Scientist: The target is a RimI-like ribosomal protein S18 acetylase from Bacillales, and the site spans several helices and loops.

Target sequence: MEEVRIVNDLTDVDWEELQSLFHAVGWDRPSAEKLKIAFTSSYLVSLAYLDGKLIGCGRVISDGQFYGSIYDVIVHPLYQGNKIGKKVMDNILHKMSDIPFIHLTATHGKEGFYNKLGLRKHKTAMARYLDANKEKEYLE

Starting nanobody: QVQLVESGGGLVQPGGRLRLSCAASGFTFSIDAMQWYRQSPGTERELVAAIILVNGYTDYGDSVKGRFTISRDNAKTTVYLEMNSLKPEDTATYYCSALDFDDRYWGRGTQVTVSS

This is the structural model for those sequences.
């Protein structure tokens, strides 16, 4: 009866609820309007619901041909430990199975989760942050 | 290795107070939430209180709202459960739990007994 439902469209999204999910993981900067723009511009979205509550998400930027970048893989902290992140990522990776290169950057301590899904560190990844604190935290 | 160590349980009279502690070690900043559960014999574990470590948001089971308070000390990766106005119905083994994105960890539990 209690079952996580994965949805791949934005038809019924409550954008303030999505903002609250971001806030729950400490990502306070995005407004609901900016989140709507970002998710609407995404090649693929994966939304996890339990009893009508949005409890997880992920999205992909892609040309649909050669490259995909996974962003905003979030599970509501109080619903973690229940394989929600795996359900979201399995959905994304399945739908992106024909794309030859998929990448993401993990936050600290989440690398093991992605390794279990078959993602490995990239030897030559390069990144730039405008935020000096993130530059210091993640870049060498 | 990941470890959760509960302390502070004991025997207390109705109306009394207790403070439980749960110290986490072997964790990184990837711990997103910590929770207290309890279990009486013959029942399933029930959520008592939860806290999101990054922002301090809390949630409580209906039976303990207004009487119990969860709090955190992120510098020590420790959470507390302040238990006030204790009732015989609160008698249970109290378990600490930590949530890593994919994994859940449990402590060994501490006994709380509320009896005259």
């Amino acid at each position: 009866m209690e079952e996580v439902r994965i949805v791949n469209d934005l038809t019924d999204v409550d954008w303030e609820e999505l903002q609250s999910l971001f806030h729950a993981v400490g990502w306070d900067r995005p407004s609901a309007e900016k989140l709507k723009i970002a998710f609407t511009s995404s090649y693929l979205v994966s939304l996890a619901y339990l009893d009508g509550k949005l409890i997880g998400c992920g999205r992909v930027i892609s040309d649909g041909q050669f490259y995909g970048s996974i962003y905003d893989v979030i599970v509501h902290p109080l619903y973690q430990g229940n394989k929600i992140g795996k359900k979201v990522m399995d959905n994304i990776l399945h739908k992106m199975s024909d794309i030859p290169f998929i990448h993401l950057t993990a936050t600290h301590g989440k690398e093991g989760f992605y390794n279990k899904l078959g993602l490995r560190k990239h030897k030559t990844a390069m990144a730039r942050y405008l935020d000096a604190n993130k530059e210091k935290e993640y870049l060498e | 290795q990941v470890q959760l160590v509960e302390s502070g349980g004991g025997l207390v009279q109705p109306g009394g107070r207790l403070r439980l502690s749960c110290a986490a070690s072997g964790f990184t900043f990837s711990i997103d939430a910590m929770q207290w559960y309890r279990q009486s014999p013959g029942t399933e574990r029930e959520l008592v209180a939860a806290i999101i470590l990054v922002n301090g948001y809390t949630d409580y089971g209906d039976s303990v709202k207004g009487r119990f308070t969860i709090s955190r000390d992120n510098a020590k990766t420790t959470v507390y459960l302040e238990m006030n106005s204790l009732k015989p119905e609160d008698t249970a083994t109290y378990y600490c739990s930590a949530l890593d994105f994919d994994d859940r960890y449990w402590g060994r539990g501490t006994q709380v007994t509320v009896s005259s």

Colleague: All structures and outcomes here are computed predictions, untested by experiment. Substitutions are made in the nanobody, always on the template, the best design so far.

Scientist: What about phenylalanine 29 to valine and leucine 99 to tryptophan? Phe29 touches target His108, and Leu99 target Leu78 and Gln80.

Colleague: This mutant underperforms in silico and has no reliable pose. Tryptophan may crowd the target loop, though either substitution could be responsible.

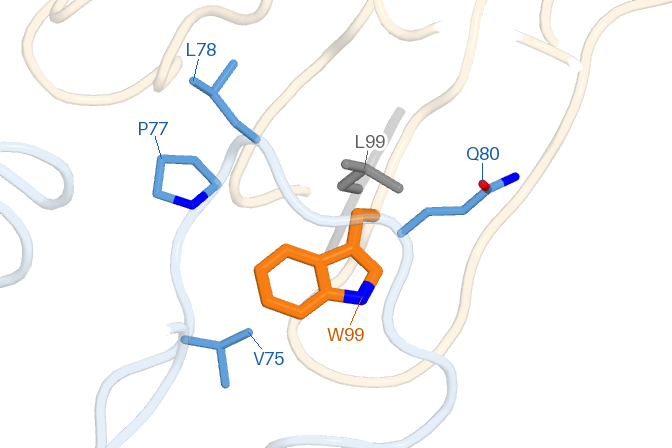
Leucine 99 to tryptophan appears near target Leu78 and Gln80, with the old side chain gray, the new orange and the target blue. Dashes in these pictures mark polar contacts in a single prediction; the discussion ignores those that don't recur across predictions.

Scientist: And phenylalanine 101 to asparagine with aspartate 103 to phenylalanine? Phe101 nestles among target Val75, Gly85, Lys110 and Phe113, while Asp103 pairs with target Lys116.

Colleague: Together they are predicted to impair binding. The pose is uncertain, but asparagine probably suits that largely nonpolar pocket poorly, and phenylalanine cannot form a salt bridge.

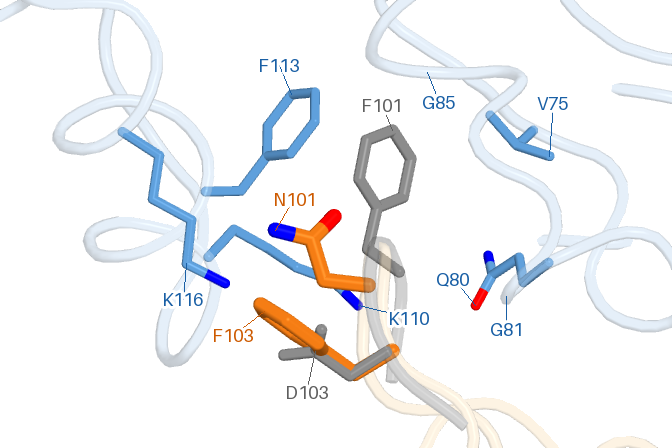
Phenylalanine 101 to asparagine and aspartate 103 to phenylalanine are overlaid on the earlier pose near target Phe113 and Lys116.

Scientist: Take aspartate 32 to serine, with phenylalanine 101 to tryptophan in that pocket. Asp32 hydrogen-bonds to target Gln80 and pairs with target Lys110.

Colleague: That is predicted to improve binding and becomes the template. Ser32 keeps the hydrogen bond, loses the salt bridge and touches target Pro77. Trp101 additionally reaches target Val73 and Ile74, perhaps filling the pocket better.

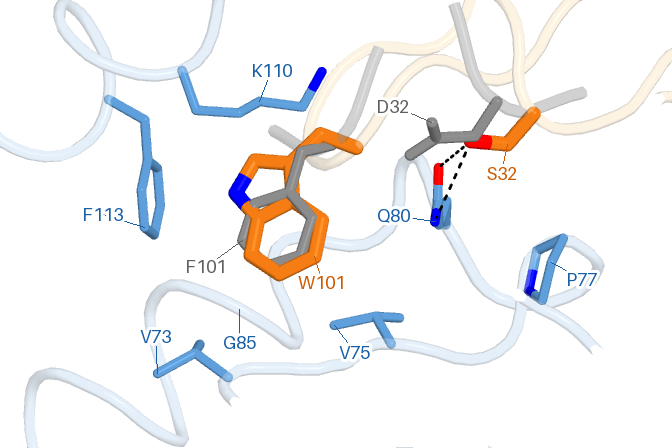
Aspartate 32 to serine and phenylalanine 101 to tryptophan appear with target Val73, Pro77 and Phe113.

Scientist: What of leucine 99 to isoleucine, against target Leu78 and Gln80, plus aspartate 102 to tyrosine? Asp102 contacts target Lys83, Gly85 and Phe113.

Colleague: The mutant outperforms the template in silico and replaces it. Ile99 keeps leucine's partners, while Tyr102 lies against target Phe113 and hydrogen-bonds to its backbone and Gly109's. Nanobody Asn55 also bonds to target His23. These gains plausibly outweigh losses such as nanobody Asp100's salt bridge to target Lys110.

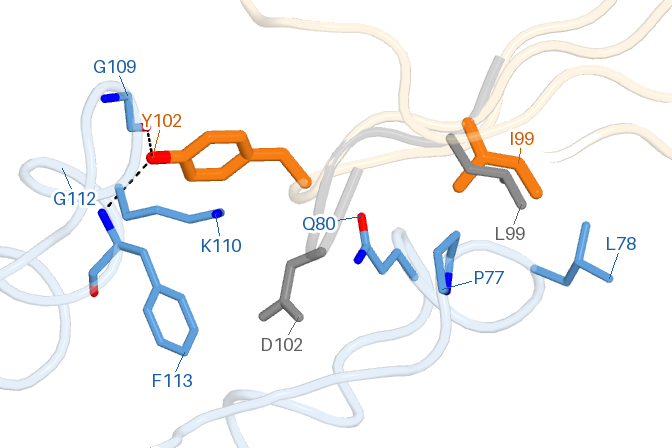
Leucine 99 to isoleucine and aspartate 102 to tyrosine appear with target Leu78, Gly109 and Phe113.

Scientist: How about serine 32 to asparagine and isoleucine 99 to asparagine? The originals touch target Pro77 and Leu78 respectively, and both meet Gln80.

Colleague: They are expected to hurt. Asn32 still bonds to target Gln80, and Asn99 and nanobody Arg104 bond to the loop's backbone. Both substituted positions lose their packing, however, which may be the cost.

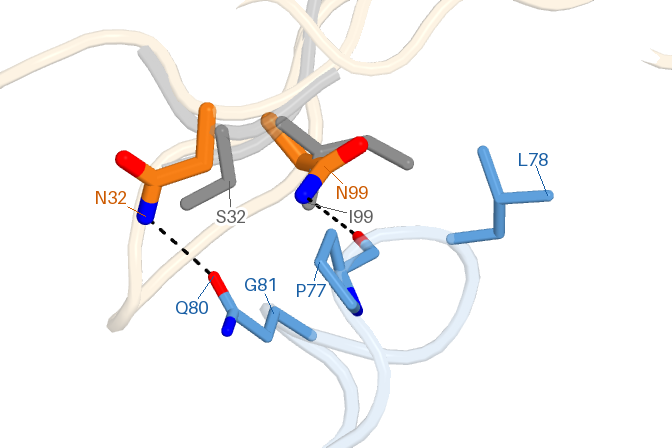
Serine 32 to asparagine and isoleucine 99 to asparagine appear beside target Pro77, Leu78 and Gln80.

Scientist: Consider isoleucine 52 to valine and tyrosine 102 to methionine. Ile52 rests on target Pro77 and Leu78, and Tyr102 bonds to target Gly109 and Phe113.

Colleague: Binding is predicted to diminish sharply, with no dependable pose. Methionine lacks tyrosine's hydroxyl and valine is shorter than isoleucine, so both patches may suffer.

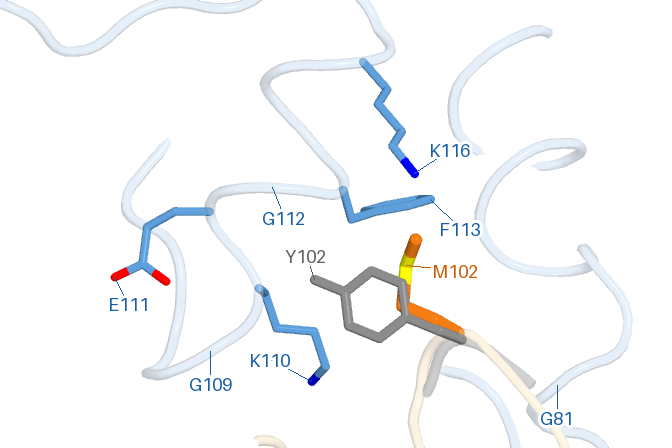
Tyrosine 102 to methionine is shown near target Gly109 and Phe113.

Scientist: And aspartate 100 to serine with aspartate 103 to glutamate? Asp100 bonds backbone to backbone with target Gly81, which Asp103 only grazes.

Colleague: Predicted binding is essentially unchanged, so the template stays. Both contacts persist, probably because neither depends much on the side chain.

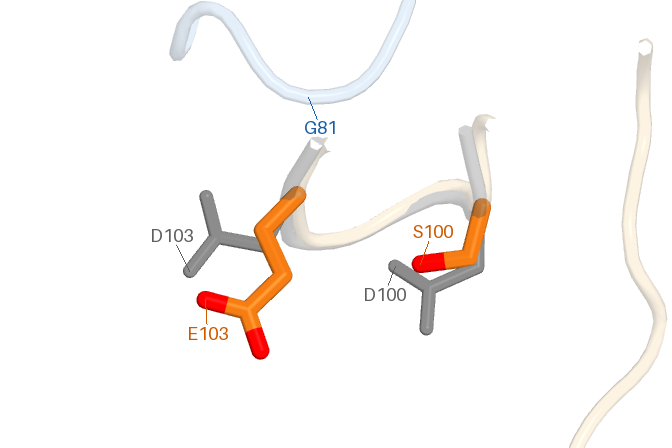
Aspartate 100 to serine and aspartate 103 to glutamate appear with target Gly81.

Scientist: What about serine 32 to glycine and arginine 104 to leucine? Ser32 contacts target Pro77 and Gln80, while Arg104 brushes target Leu78 and Gly81.

Colleague: These are predicted to destabilize the complex. Gly32 hardly reaches Pro77, Leu104 stays peripheral, and nanobody Ala50 loses target Leu78. Removing serine's hydrogen bond to Gln80 likely contributes.

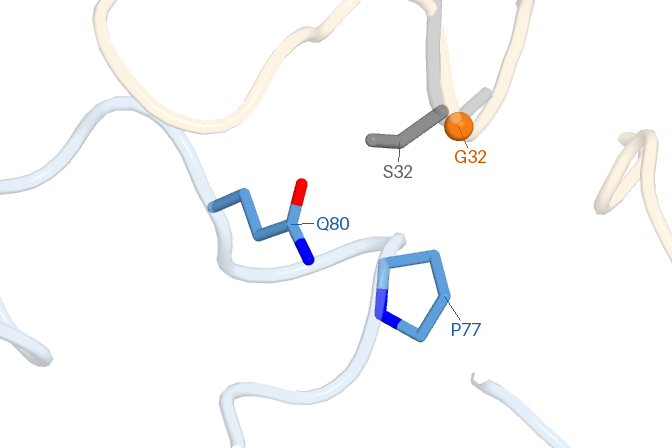
Serine 32 to glycine is shown beside target Pro77 and Gln80.

Scientist: Then asparagine 55 to histidine with tyrosine 102 to leucine? Both originals bond to the target backbone, Asn55 at His23 and Tyr102 at Gly109 and Phe113.

Colleague: In silico, this underperforms badly. His55 touches target Ala24 and Leu102 target Phe113, but those hydrogen bonds vanish, suggesting packing alone cannot replace them.

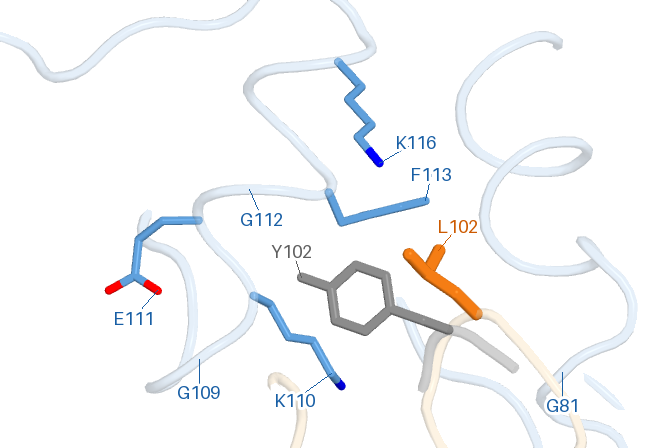
Tyrosine 102 to leucine is shown near target Gly109 and Phe113.

Scientist: Take serine 32 to aspartate and valine 54 to isoleucine. Ser32 meets target Pro77 and Gln80, and Val54 target Val25 and Gly26.

Colleague: They are expected to hurt greatly, and the nanobody cannot be placed reliably. The starting design accommodates Asp32, so extra bulk at 54 is a suspect, though unproven.

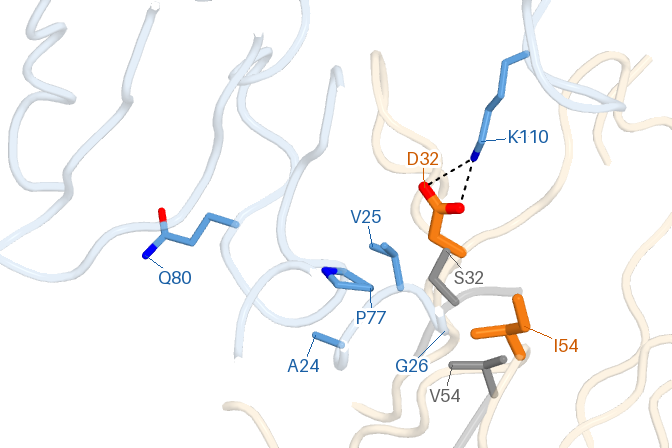
Serine 32 to aspartate and valine 54 to isoleucine appear with target Gly26, Pro77 and Gln80.

Scientist: What of asparagine 55 to phenylalanine and arginine 104 to histidine? Asn55 bonds to target His23, while Arg104 skims target Leu78 and Gly81.

Colleague: The pair is predicted to impair binding. His104 scarcely touches the target. Phe55 lies against target His23 and Gly26, perhaps a poor exchange for asparagine's hydrogen bond.

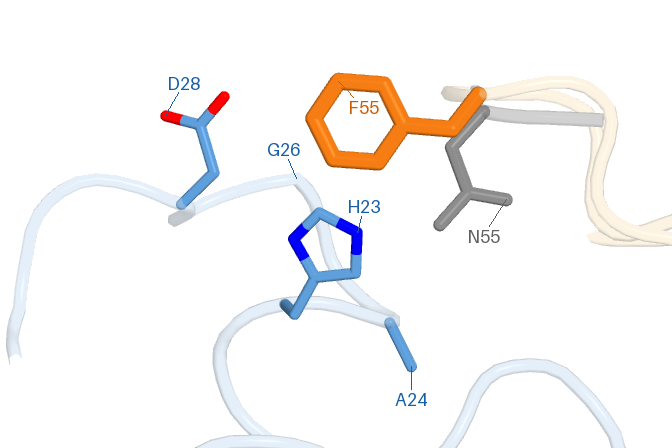
Asparagine 55 to phenylalanine is shown near target His23 and Gly26.

Scientist: And isoleucine 99 to asparagine with aspartate 100 to threonine? Ile99 touches target Leu78 and Gln80, and Asp100's backbone bonds to target Gly81.

Colleague: This mutant is predicted to stabilize the complex and becomes the template. Asn99 bonds to the backbone of target Pro77 and Leu78 while resting on Gln80. Thr100 keeps the backbone bond, and nanobody Arg104 gains one to target Leu78. Since Asn99 also occurs in an underperforming mutant, its value seems to depend on the accompanying substitution.

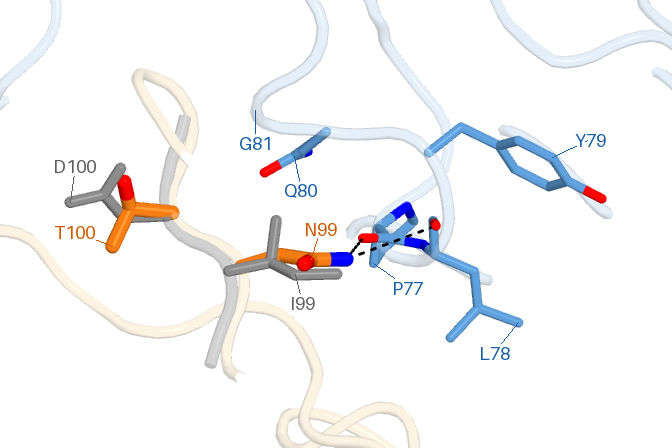
Isoleucine 99 to asparagine and aspartate 100 to threonine appear with target Pro77, Leu78 and Gly81.

Scientist: How about threonine 100 to aspartate and arginine 104 to aspartate? The originals bond to the target backbone at Gly81 and Leu78 respectively.

Colleague: They are predicted to destabilize the complex severely, leaving no trustworthy pose. Earlier templates tolerate Asp100, so suspicion falls on Asp104, whose side chain cannot donate arginine's hydrogen bond.

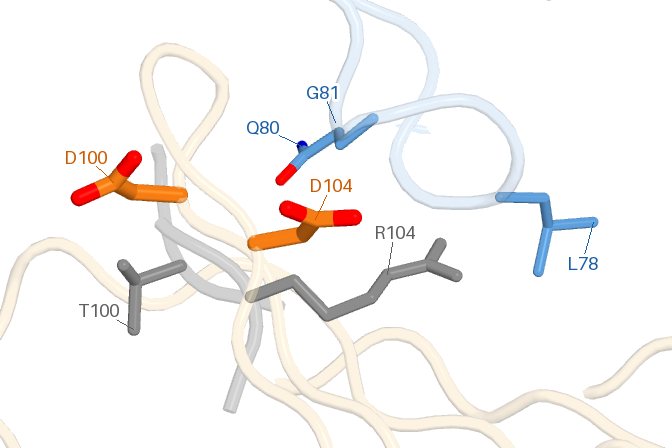
Threonine 100 to aspartate and arginine 104 to aspartate appear with target Leu78 and Gly81.

Scientist: Consider tryptophan 101 to phenylalanine and tyrosine 102 to threonine. Trp101 fills the pocket as far as target Val73, and Tyr102 bonds to target Gly109 and Phe113.

Colleague: That underperforms in silico. Phe101 gains backbone bonds but misses Val73, while Thr102 touches Phe113 without tyrosine's hydrogen bonds. Nanobody Asn55 loses its bond too. The smaller side chains probably lack reach.

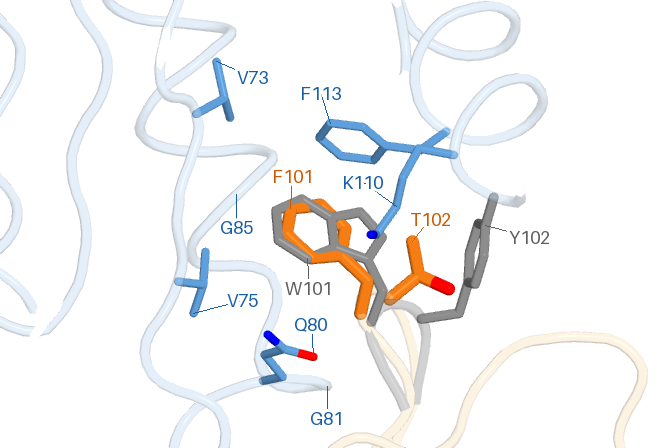
Tryptophan 101 to phenylalanine and tyrosine 102 to threonine appear with target Val73 and Phe113.

Scientist: What about valine 54 to methionine and aspartate 103 to threonine? Val54 sits against target Gly26, and Asp103 grazes target Gly81.

Colleague: These are predicted to diminish binding greatly. Local contacts are unchanged and don't explain it. Elsewhere, nanobody Phe29 loses target Gly109, and Ser32 loses target Pro77 and Gln80, so the nanobody may shift.

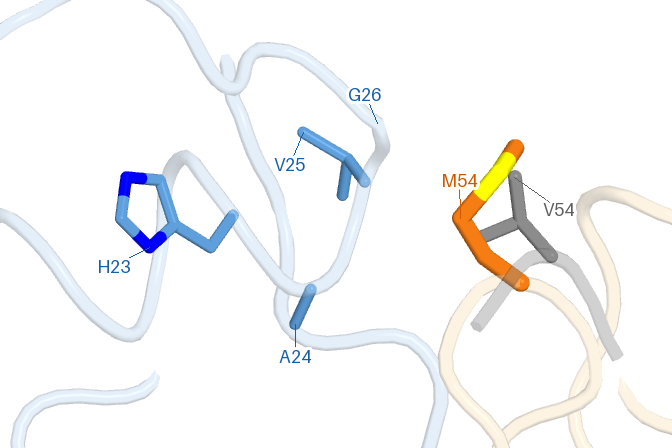
Valine 54 to methionine is shown beside target Val25 and Gly26.

Scientist: And alanine 50 to isoleucine with threonine 100 to histidine? Ala50 touches target Leu78, and Thr100's backbone bonds to target Gly81.

Colleague: The mutant underperforms by a wide margin in silico. No clear pose emerges, but either larger side chain might crowd the loop.

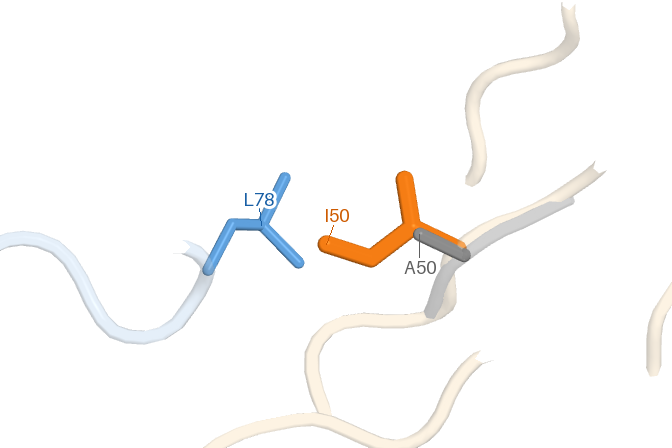
Alanine 50 to isoleucine is overlaid on the earlier pose beside target Leu78.

Scientist: Which design is best overall?

Colleague: The one carrying Ser32, Asn99, Thr100, Trp101 and Tyr102, which together are predicted to boost binding greatly over the start: QVQLVESGGGLVQPGGRLRLSCAASGFTFSISAMQWYRQSPGTERELVAAIILVNGYTDYGDSVKGRFTISRDNAKTTVYLEMNSLKPEDTATYYCSANTWYDRYWGRGTQVTVSS

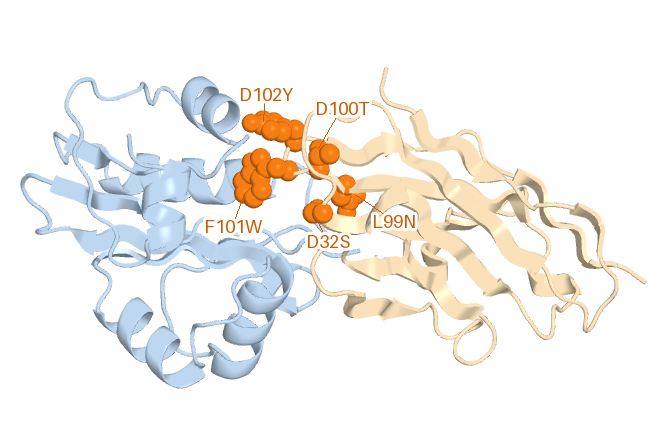
The final complex shows the target pale blue, the nanobody pale orange and side chains differing from the start as orange spheres.

Scientist: So what does this target want from a binder?

Colleague: The predictions favor a large aromatic at nanobody position 101 for the pocket around target Val75 and Phe113, and tyrosine at 102 to combine packing with hydrogen bonds. Along the target's Pro77 to Gly81 loop, they favor a small hydroxyl-bearing residue at 32, nonpolar Ala33, Ala50 and Ile52, and the hydrogen-bond donors Arg104 and Asn99, the latter alongside Thr100. Nanobody Asn55 supplies another bond to the target backbone.

They disfavor trading the hydrogen bonds at 55 and 102 for packing alone, shrinking 101, enlarging 50 or 54, and making 104 acidic. Because the substitutions come in pairs, each preference remains an inference.